The binder covered a patch of a DsrE family protein where hydrophobic side chains project from a helix, bordered by polar and aromatic residues.

Target sequence: MKALIHVGEKSQWNIAVGNTKNLKVIHPNANVIIVVNSVAVRIFETPSDELTEQLKILHDLNAVVKLCKNALNSNNIDEDNLPEFTEVVPAGIAEIVERQNEGYAYVSP

Starting minibinder, 83 residues: MRTISMDEAIDELAGNVDLSAEQAEELIALIRGVEDPARKRRIMRSVIDVFGVEFAIRIVHDDGSVDVAHLSEAAYRRYMREN

Modelled complex:
Amino acid sequence: MKALIHVGEKSQWNIAVGNTKNLKVIHPNANVIIVVNSVAVRIFETPSDELTEQLKILHDLNAVVKLCKNALNSNNIDEDNLPEFTEVVPAGIAEIVERQNEGYAYVSP
Amino acid sequence: MRTISMDEAIDELAGNVDLSAEQAEELIALIRGVEDPARKRRIMRSVIDVFGVEFAIRIVHDDGSVDVAHLSEAAYRRYMREN
Repeated sequence: MKALIHVGEKSQWNIAVGNTKNLKVIHPNANVIIVVNSVAVRIFETPSDELTEQLKILHDLNAVVKLCKNALNSNNIDEDNLPEFTEVVPAGIAEIVERQNEGYAYVSP
Repeated sequence: MRTISMDEAIDELAGNVDLSAEQAEELIALIRGVEDPARKRRIMRSVIDVFGVEFAIRIVHDDGSVDVAHLSEAAYRRYMREN
């Protein structure tokens, strides 16, 4: 199973983490990518202890967290200051389209 | 509500995305290159969702045409849960 979870609002982040954990319980070998864009990238600007723990959990589950570079720039966030276990992609929308063309199911929590 | 073709909907992406000209052209080409019509429709629905038109719903039909409607926030959230 391949799933791409889009997070465009801050309120969607905890749901995406929960969905990933639940999906990995049912399908331990699922490929899960979380793509974060828009104002939701601001979650990563000043990482809380909770976010740091969530990112470690996601990494240990082999889920990938990708942040949209265009969104980081629009929100004045320096990608060199992002927490561990995040990746940056040039454009989140392009990642979303490319993965679906590879058979990823699109999920919007 | 108005109806536009799949090709017209794809062309509107160039005007409605916060992308460089090169990124927009690459995205458009990638979507146009999708041969499976059902996959192309699913991809376009996700693109419309990501663009965050809070009070507009675009409905992609089996022939590739797209309807655009403005809805209340509550109706939009219900539509997204059901589709």

Binder residues Leu19, Leu27, Leu30, Ile43, Val47 and Val50 lay over the target's Ile93 and Val97. Around them, the binder's Gln23, Arg39, Ser46 and Asp49 supplied hydrogen bonds. All structures and outcomes here were computed, with no experiment behind them. Each mutant was made from the working design, the best binder up to that point.

## Mutant 1

The Leu30→Phe/Ile31→Leu/Val50→Thr change greatly decreased predicted affinity. Leu30 had rested on the target's Val97 and Glu98, Ile31 had grazed Val97, and Val50 had met the target's His6, Ile93 and Tyr106. The mutant could not be placed reliably, so the effects of added bulk, altered branching and a new hydroxyl remained unresolved. The starting design was kept.

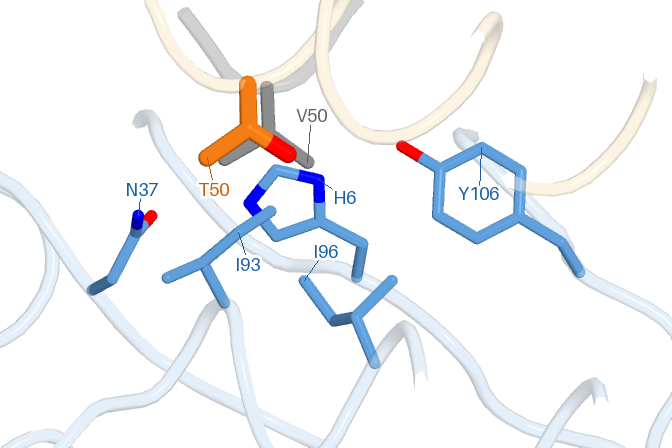
Val50→Thr near target His6, Ile93 and Tyr106, with the old side chain gray, the new one orange and target residues blue. Here and below, any dashes link polar atoms that lie close in one sampled model; a bond that most other predictions lack is treated as absent in the text.

## Mutant 2

Predicted binding after Leu13→Tyr/Leu30→Met/Phe51→Met was better than that of the working design. Flexible, nonpolar Met30 kept leucine's contacts with target Val97 and Glu98. Neither Tyr13 nor Met51 touched the target steadily, although Phe51 had brushed its Ile93. Binder Val17 now reached Ile93, perhaps through repacking within the binder. All three mutations were carried forward.

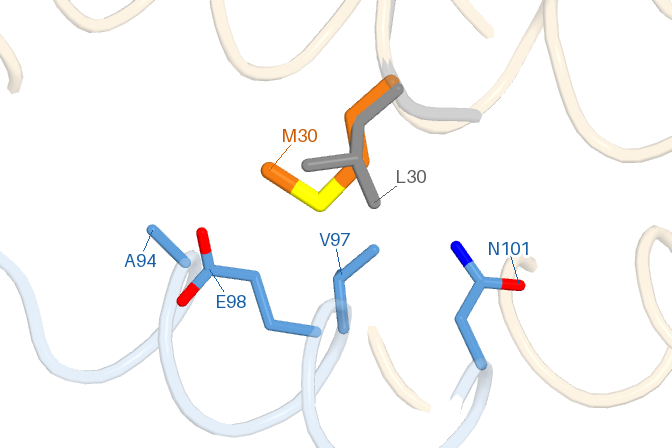
Leu30→Met beside target Ala94, Val97 and Glu98.

## Mutant 3

Modelled binding under Leu27→Asp/Arg42→Lys/Val50→Leu was severely impaired, and no dependable pose emerged. Leu27 had covered target Ile93 and Val97, where burying a carboxylate would probably be costly. Leucine also changed the shape presented to target His6 and Tyr106, whereas Arg42 had only skimmed target Gln100. The mutant was dropped.

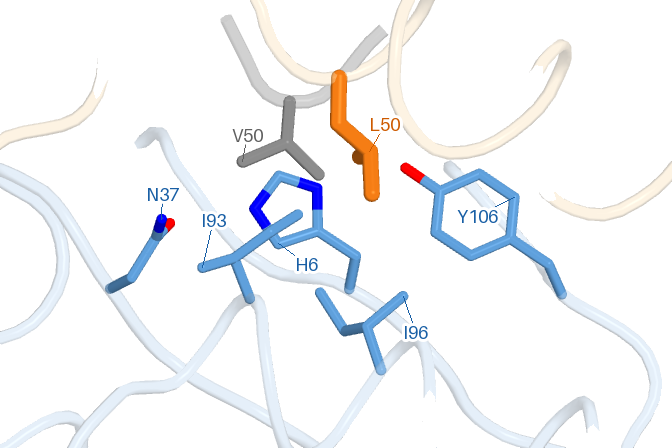
Val50→Leu, laid onto the earlier pose, near target His6, Ile93 and Tyr106.

## Mutant 4

The Asp18→Leu/Met30→Trp/Ile43→Met mutations badly compromised predicted affinity and were discarded. Asp18 had hydrogen-bonded to target Ser74 and, through its backbone, Asn70, while Met30 and Ile43 both touched target Val97. Leucine's side chain cannot hydrogen-bond, and tryptophan may have been too large, but there was no trustworthy complex in which to check either idea.

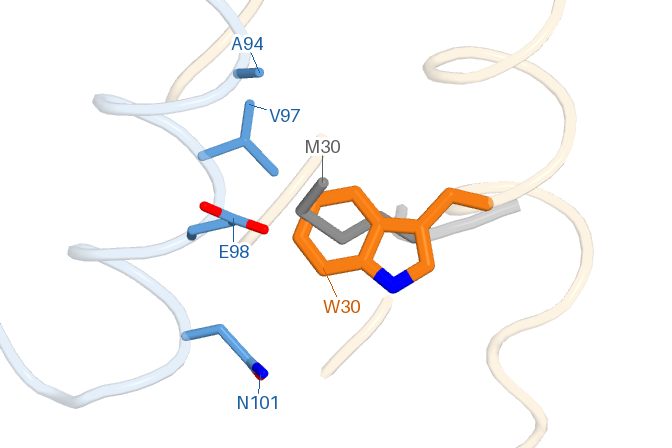
Met30→Trp beside target Val97, Glu98 and Asn101.

## Mutant 5

Compared with the working design, Gln23→Glu/Met30→His/Val34→Ile had much lower computed affinity and was set aside. Gln23 had hydrogen-bonded to target Asn70, Met30 had lain against target Val97 and Glu98, and Val34 had scarcely reached target Asn101. The new placement was uncertain, though polar histidine may have suited Val97 less than methionine did.

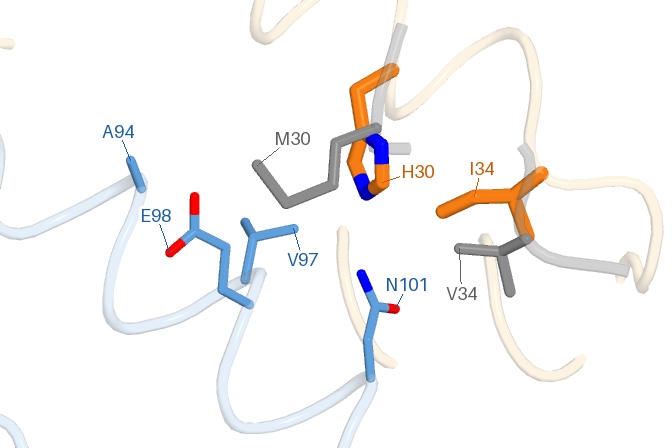
Met30→His and Val34→Ile near target Val97, Glu98 and Asn101.

## Mutant 6

The Leu19→Phe/Arg39→Ala/Val50→Thr change sharply decreased expected affinity and was not kept. Leu19 and Val50 had both leaned on target Ile93, and Arg39 had lightly touched target Gln100 and Asn101. Two partners of Ile93 thus changed together, but without a credible pose the cause stayed open.

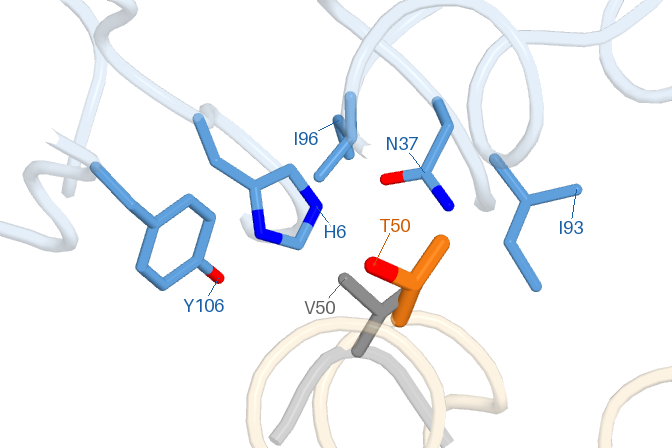
Val50→Thr among target His6, Ile93, Ile96 and Tyr106.

## Mutant 7

Predicted binding after Ser46→Thr/Asp49→Leu/Ala74→Ser was worse than that of the working design, which stood. Thr46 retained a hydroxyl and the hydrogen bond to target Gln100, and position 74 stayed off the interface. Leu49, however, lost aspartate's hydrogen bonds to target Tyr106 and Ser108. A nonpolar residue facing those hydroxyls plausibly outweighed a new contact between binder Ile43 and target Asn101.

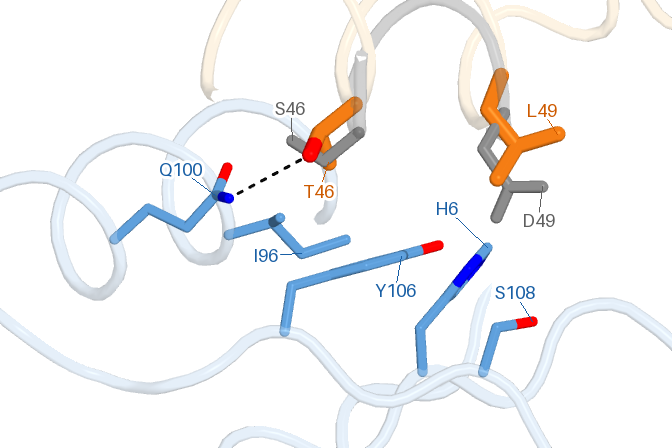
Ser46→Thr and Asp49→Leu near target Gln100, Tyr106 and Ser108.

## Mutant 8

Under Leu27→Gln/Val34→Ala/Arg78→Leu, modelled binding was heavily impaired, with no convincing arrangement of the chains. Glutamine put an amide where Leu27 had covered the target's hydrophobic Ile93 and Val97, and replacing Arg78 removed a salt bridge partner for target Glu9. Either might have mattered more than trimming the peripheral Val34. None was retained.

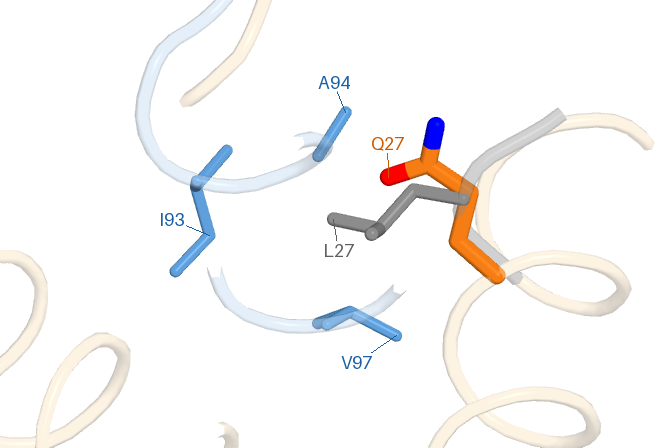
Leu27→Gln, laid onto the earlier pose, beside target Ile93, Ala94 and Val97.

## Mutant 9

The Leu19→Phe/Arg39→His/Val50→Ala mutations compromised predicted affinity and were left behind. Phe19 met target Ala91 instead of Ile93, and the shorter Ala50 kept target His6 and Ile93 but lost Tyr106. His39 gained packing on target Gln100 and a hydrogen bond to Asn101, apparently too little to offset thinner hydrophobic coverage.

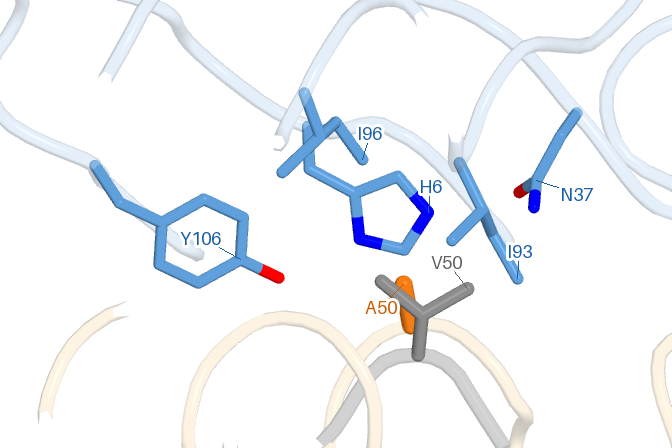
Val50→Ala near target His6, Ile93 and Tyr106.

## Mutant 10

Computed affinity for Met30→Leu/Asp49→His/Glu54→Thr was higher than for the working design. The restored Leu30 touched target Ala94 as well as Val97 and Glu98. His49 only grazed target Tyr106 and Ser108, giving up aspartate's hydrogen bonds, and Thr54 made no steady contact. Binder Asp18, Ile43 and Val50 gained packing on target Asn70, Asn101 and Ile96, respectively, suggesting a closer overall fit. This became the working design.

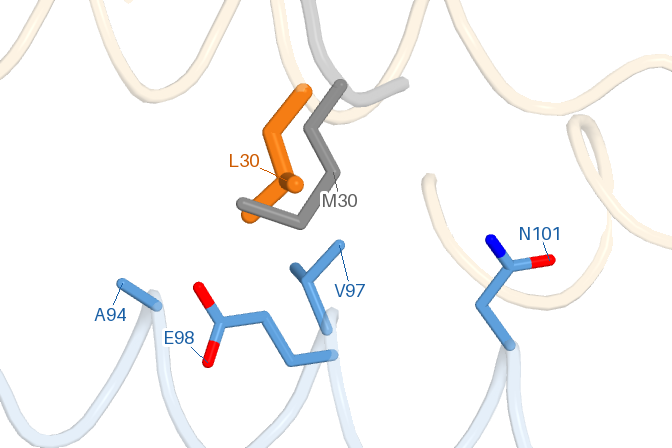
Met30→Leu beside target Ala94, Val97 and Glu98.

## Mutant 11

The Glu12→Gln/Ser20→Asp/Glu26→Gln change greatly decreased predicted affinity and was rejected. None of these positions steadily touched the target before or after, yet binder Asp18 lost its packing on target Asn70, as did Val50 on target Ile96. Redistributed charge may have acted indirectly, but the contacts did not explain so large a loss.

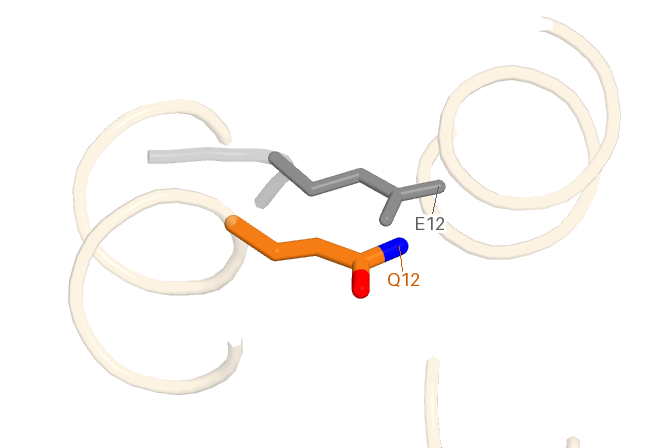
Glu12→Gln, with the old binder laid onto the new pose and no target residue close enough to draw.

## Mutant 12

Modelled binding after Gln23→Glu/Arg32→Lys/Gly33→Ala was far worse than that of the working design, which was retained. Glu23 lost glutamine's hydrogen bond to target Asn70, and binder Asp18 lost its bond to target Ser74. Weakening this polar edge may have contributed, although positions 32 and 33, away from the target in both designs, could have affected the fold.

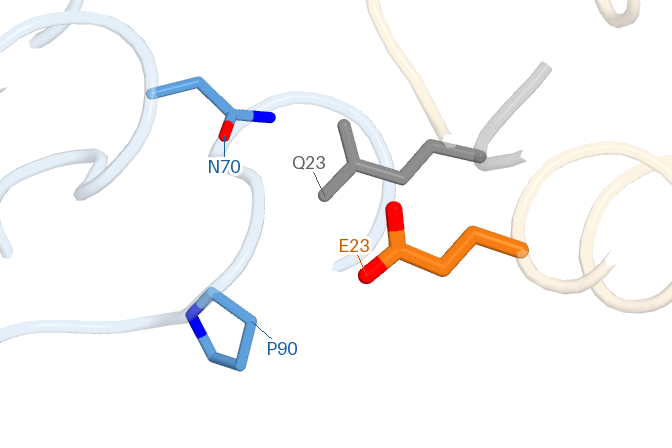
Gln23→Glu near target Asn70 and Pro90.

## Mutant 13

Expected binding under Leu30→His/Ile43→Leu/Ser46→Arg was strongly impaired, and the mutant was abandoned. Leu30 and Ile43 had shared target Val97, while little Ser46 had fitted against target Tyr106 and hydrogen-bonded to Gln100. A long, charged arginine might have crowded that spot, but no reliable pose was available to show it.

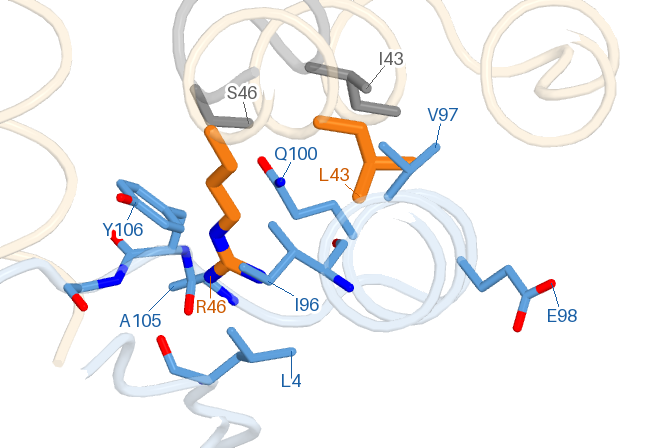
Ile43→Leu and Ser46→Arg, laid onto the earlier pose, near target Val97, Gln100 and Tyr106.

## Mutant 14

The Ala9→Phe/Ala29→Glu/Arg58→Pro mutations greatly boosted predicted affinity. These positions, in helix 1, helix 2 and strand 2, had no steady target contact before or after. Binder Met51 newly settled against target Ile93, which hardly explained the size of the gain. An aromatic ring or a rigid proline may have adjusted the fold supporting the interface. All three entered the working design.

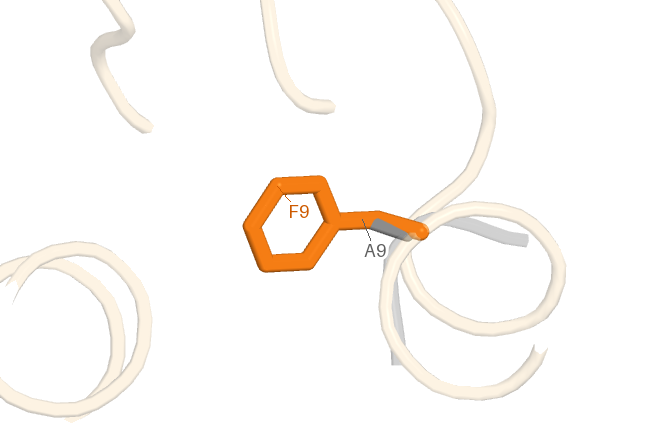
Ala9→Phe, with no target residue close enough to draw.

## Mutant 15

The Gln23→Glu/His49→Asp/Val50→Thr mutant had computed affinity similar to that of the working design, which stayed in place. Glu23 held the hydrogen bond to target Asn70 this time. His49 had by now been packing on target Tyr106 and bonding to Ser108; Asp49 hydrogen-bonded to both. Thr50, shaped like valine, kept target His6, Ile93 and Ile96 and hydrogen-bonded to Tyr106. Earlier losses involving Glu23 or Thr50 therefore probably depended on the surrounding sequence.

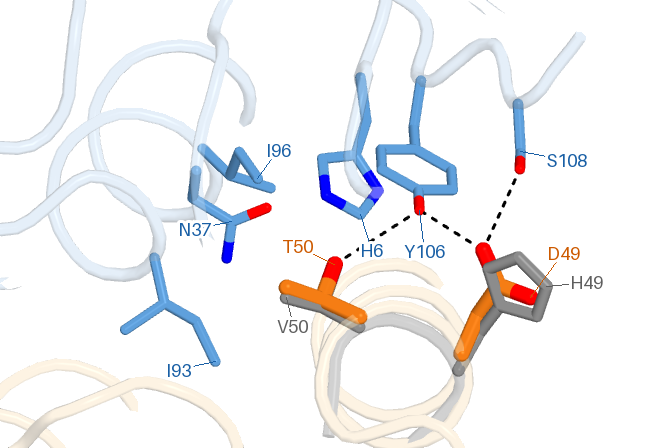
Val50→Thr and His49→Asp near target His6, Ile93, Tyr106 and Ser108.

## Mutant 16

The Leu19→Arg/Ser46→Met/His49→Asn change steeply decreased predicted affinity and was not adopted. Arginine brought charge to a position that had covered target Ile93, methionine removed the hydroxyl that had bonded to target Gln100, and asparagine replaced the ring beside target Tyr106. With the complex poorly defined, each remained a possible cause.

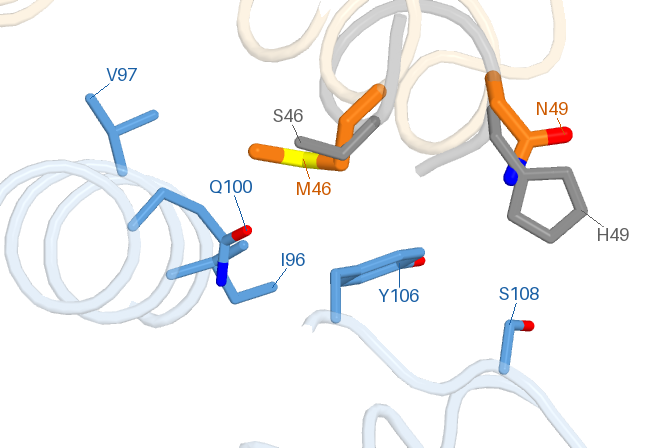
Ser46→Met and His49→Asn near target Gln100, Tyr106 and Ser108.

## Mutant 17

Modelled binding after Ile43→Phe/Ser46→Ala/Val50→Ile was far worse than that of the working design, so nothing was carried forward. Phe43 lost isoleucine's contact with target Val97, Ala46 lost the hydrogen bond to target Gln100, and binder Arg39 stopped packing against target Asn101. Ile50 kept all of valine's partners, making the other two mutations likelier causes.

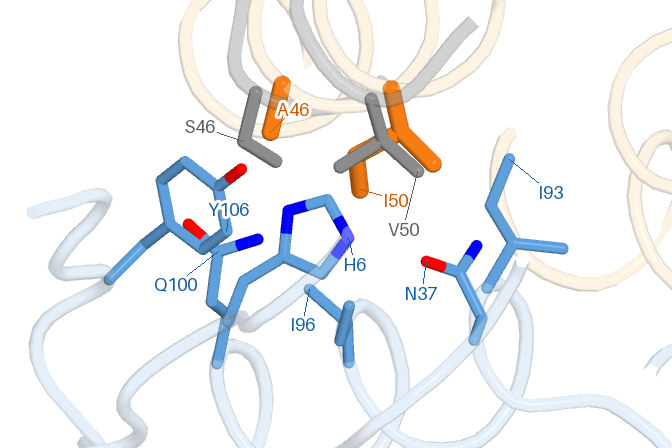
Val50→Ile and Ser46→Ala near target Ile93, Gln100 and Tyr106.

## Mutant 18

Under Asp18→Leu/Leu30→Val/Ile43→Asn, predicted binding was severely impaired. Leu18 kept the backbone hydrogen bond to target Asn70 but lost the bond to Ser74, and the shorter Val30 barely reached target Glu98. Asn43 still touched target Val97 and bonded to Asn101, but left Gln100. Binder Arg39 also lost its bond to the backbone of target Asn101, and Val50 parted from target Ile96, suggesting widespread loosening. The mutant was dropped.

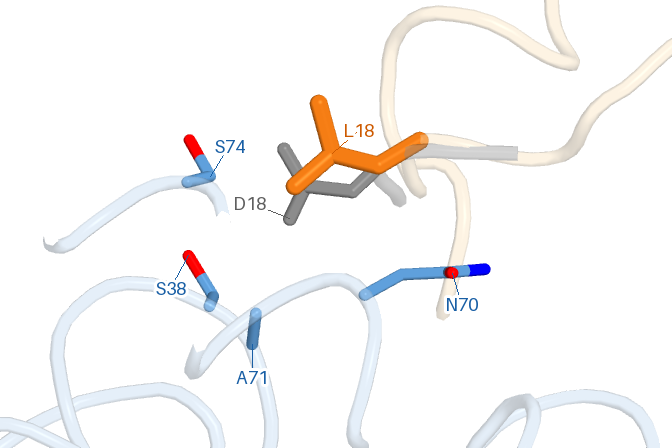
Asp18→Leu beside target Asn70, Ala71 and Ser74.

## The resulting design

Mutant 14 was the best overall, with far better predicted binding than the start. It carried Ala9→Phe/Leu13→Tyr/Ala29→Glu/Asp49→His/Phe51→Met/Glu54→Thr/Arg58→Pro.

Final sequence: MRTISMDEFIDEYAGNVDLSAEQAEELIELIRGVEDPARKRRIMRSVIHVMGVTFAIPIVHDDGSVDVAHLSEAAYRRYMREN

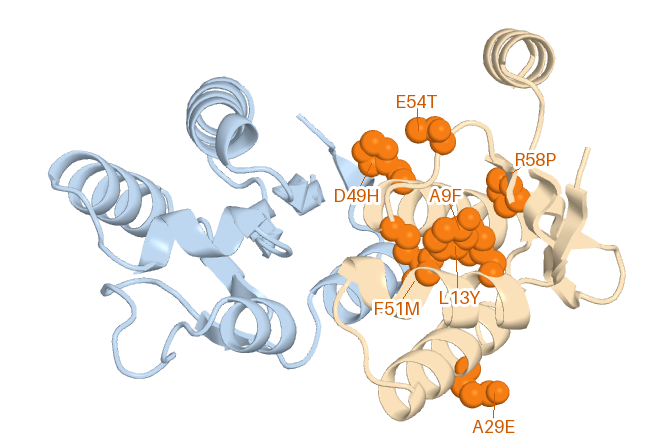
The final complex, with the target pale blue, the binder pale orange and side chains that differ from the start as orange spheres.

The predictions favored aliphatic side chains over the target's hydrophobic helix. Binder Val17, Leu19, Leu27, Val47, Val50 and Met51 surrounded target Ile93, while Leu27, Ile31 and Ile43 covered target Val97. Binder position 30 accepted leucine or methionine, and position 50 suited a small branched residue, valine or, in one setting, threonine.

At the rim, they favored hydrogen-bonding partners: Asp18 for target Asn70 and Ser74, Gln23 for target Asn70, Arg39 for target Asn101, a small hydroxyl at 46 for target Gln100, and histidine or aspartate at 49 for target Tyr106 and Ser108.

Because mutations came in groups, individual preferences remained inferences, and changes away from the interface accompanied large shifts in both directions. On balance, the predictions favored avoiding charged or polar residues at binder positions 19 and 27, aromatic rings at 19, 30 and 43, and nonpolar replacements at 18, 46 and 49.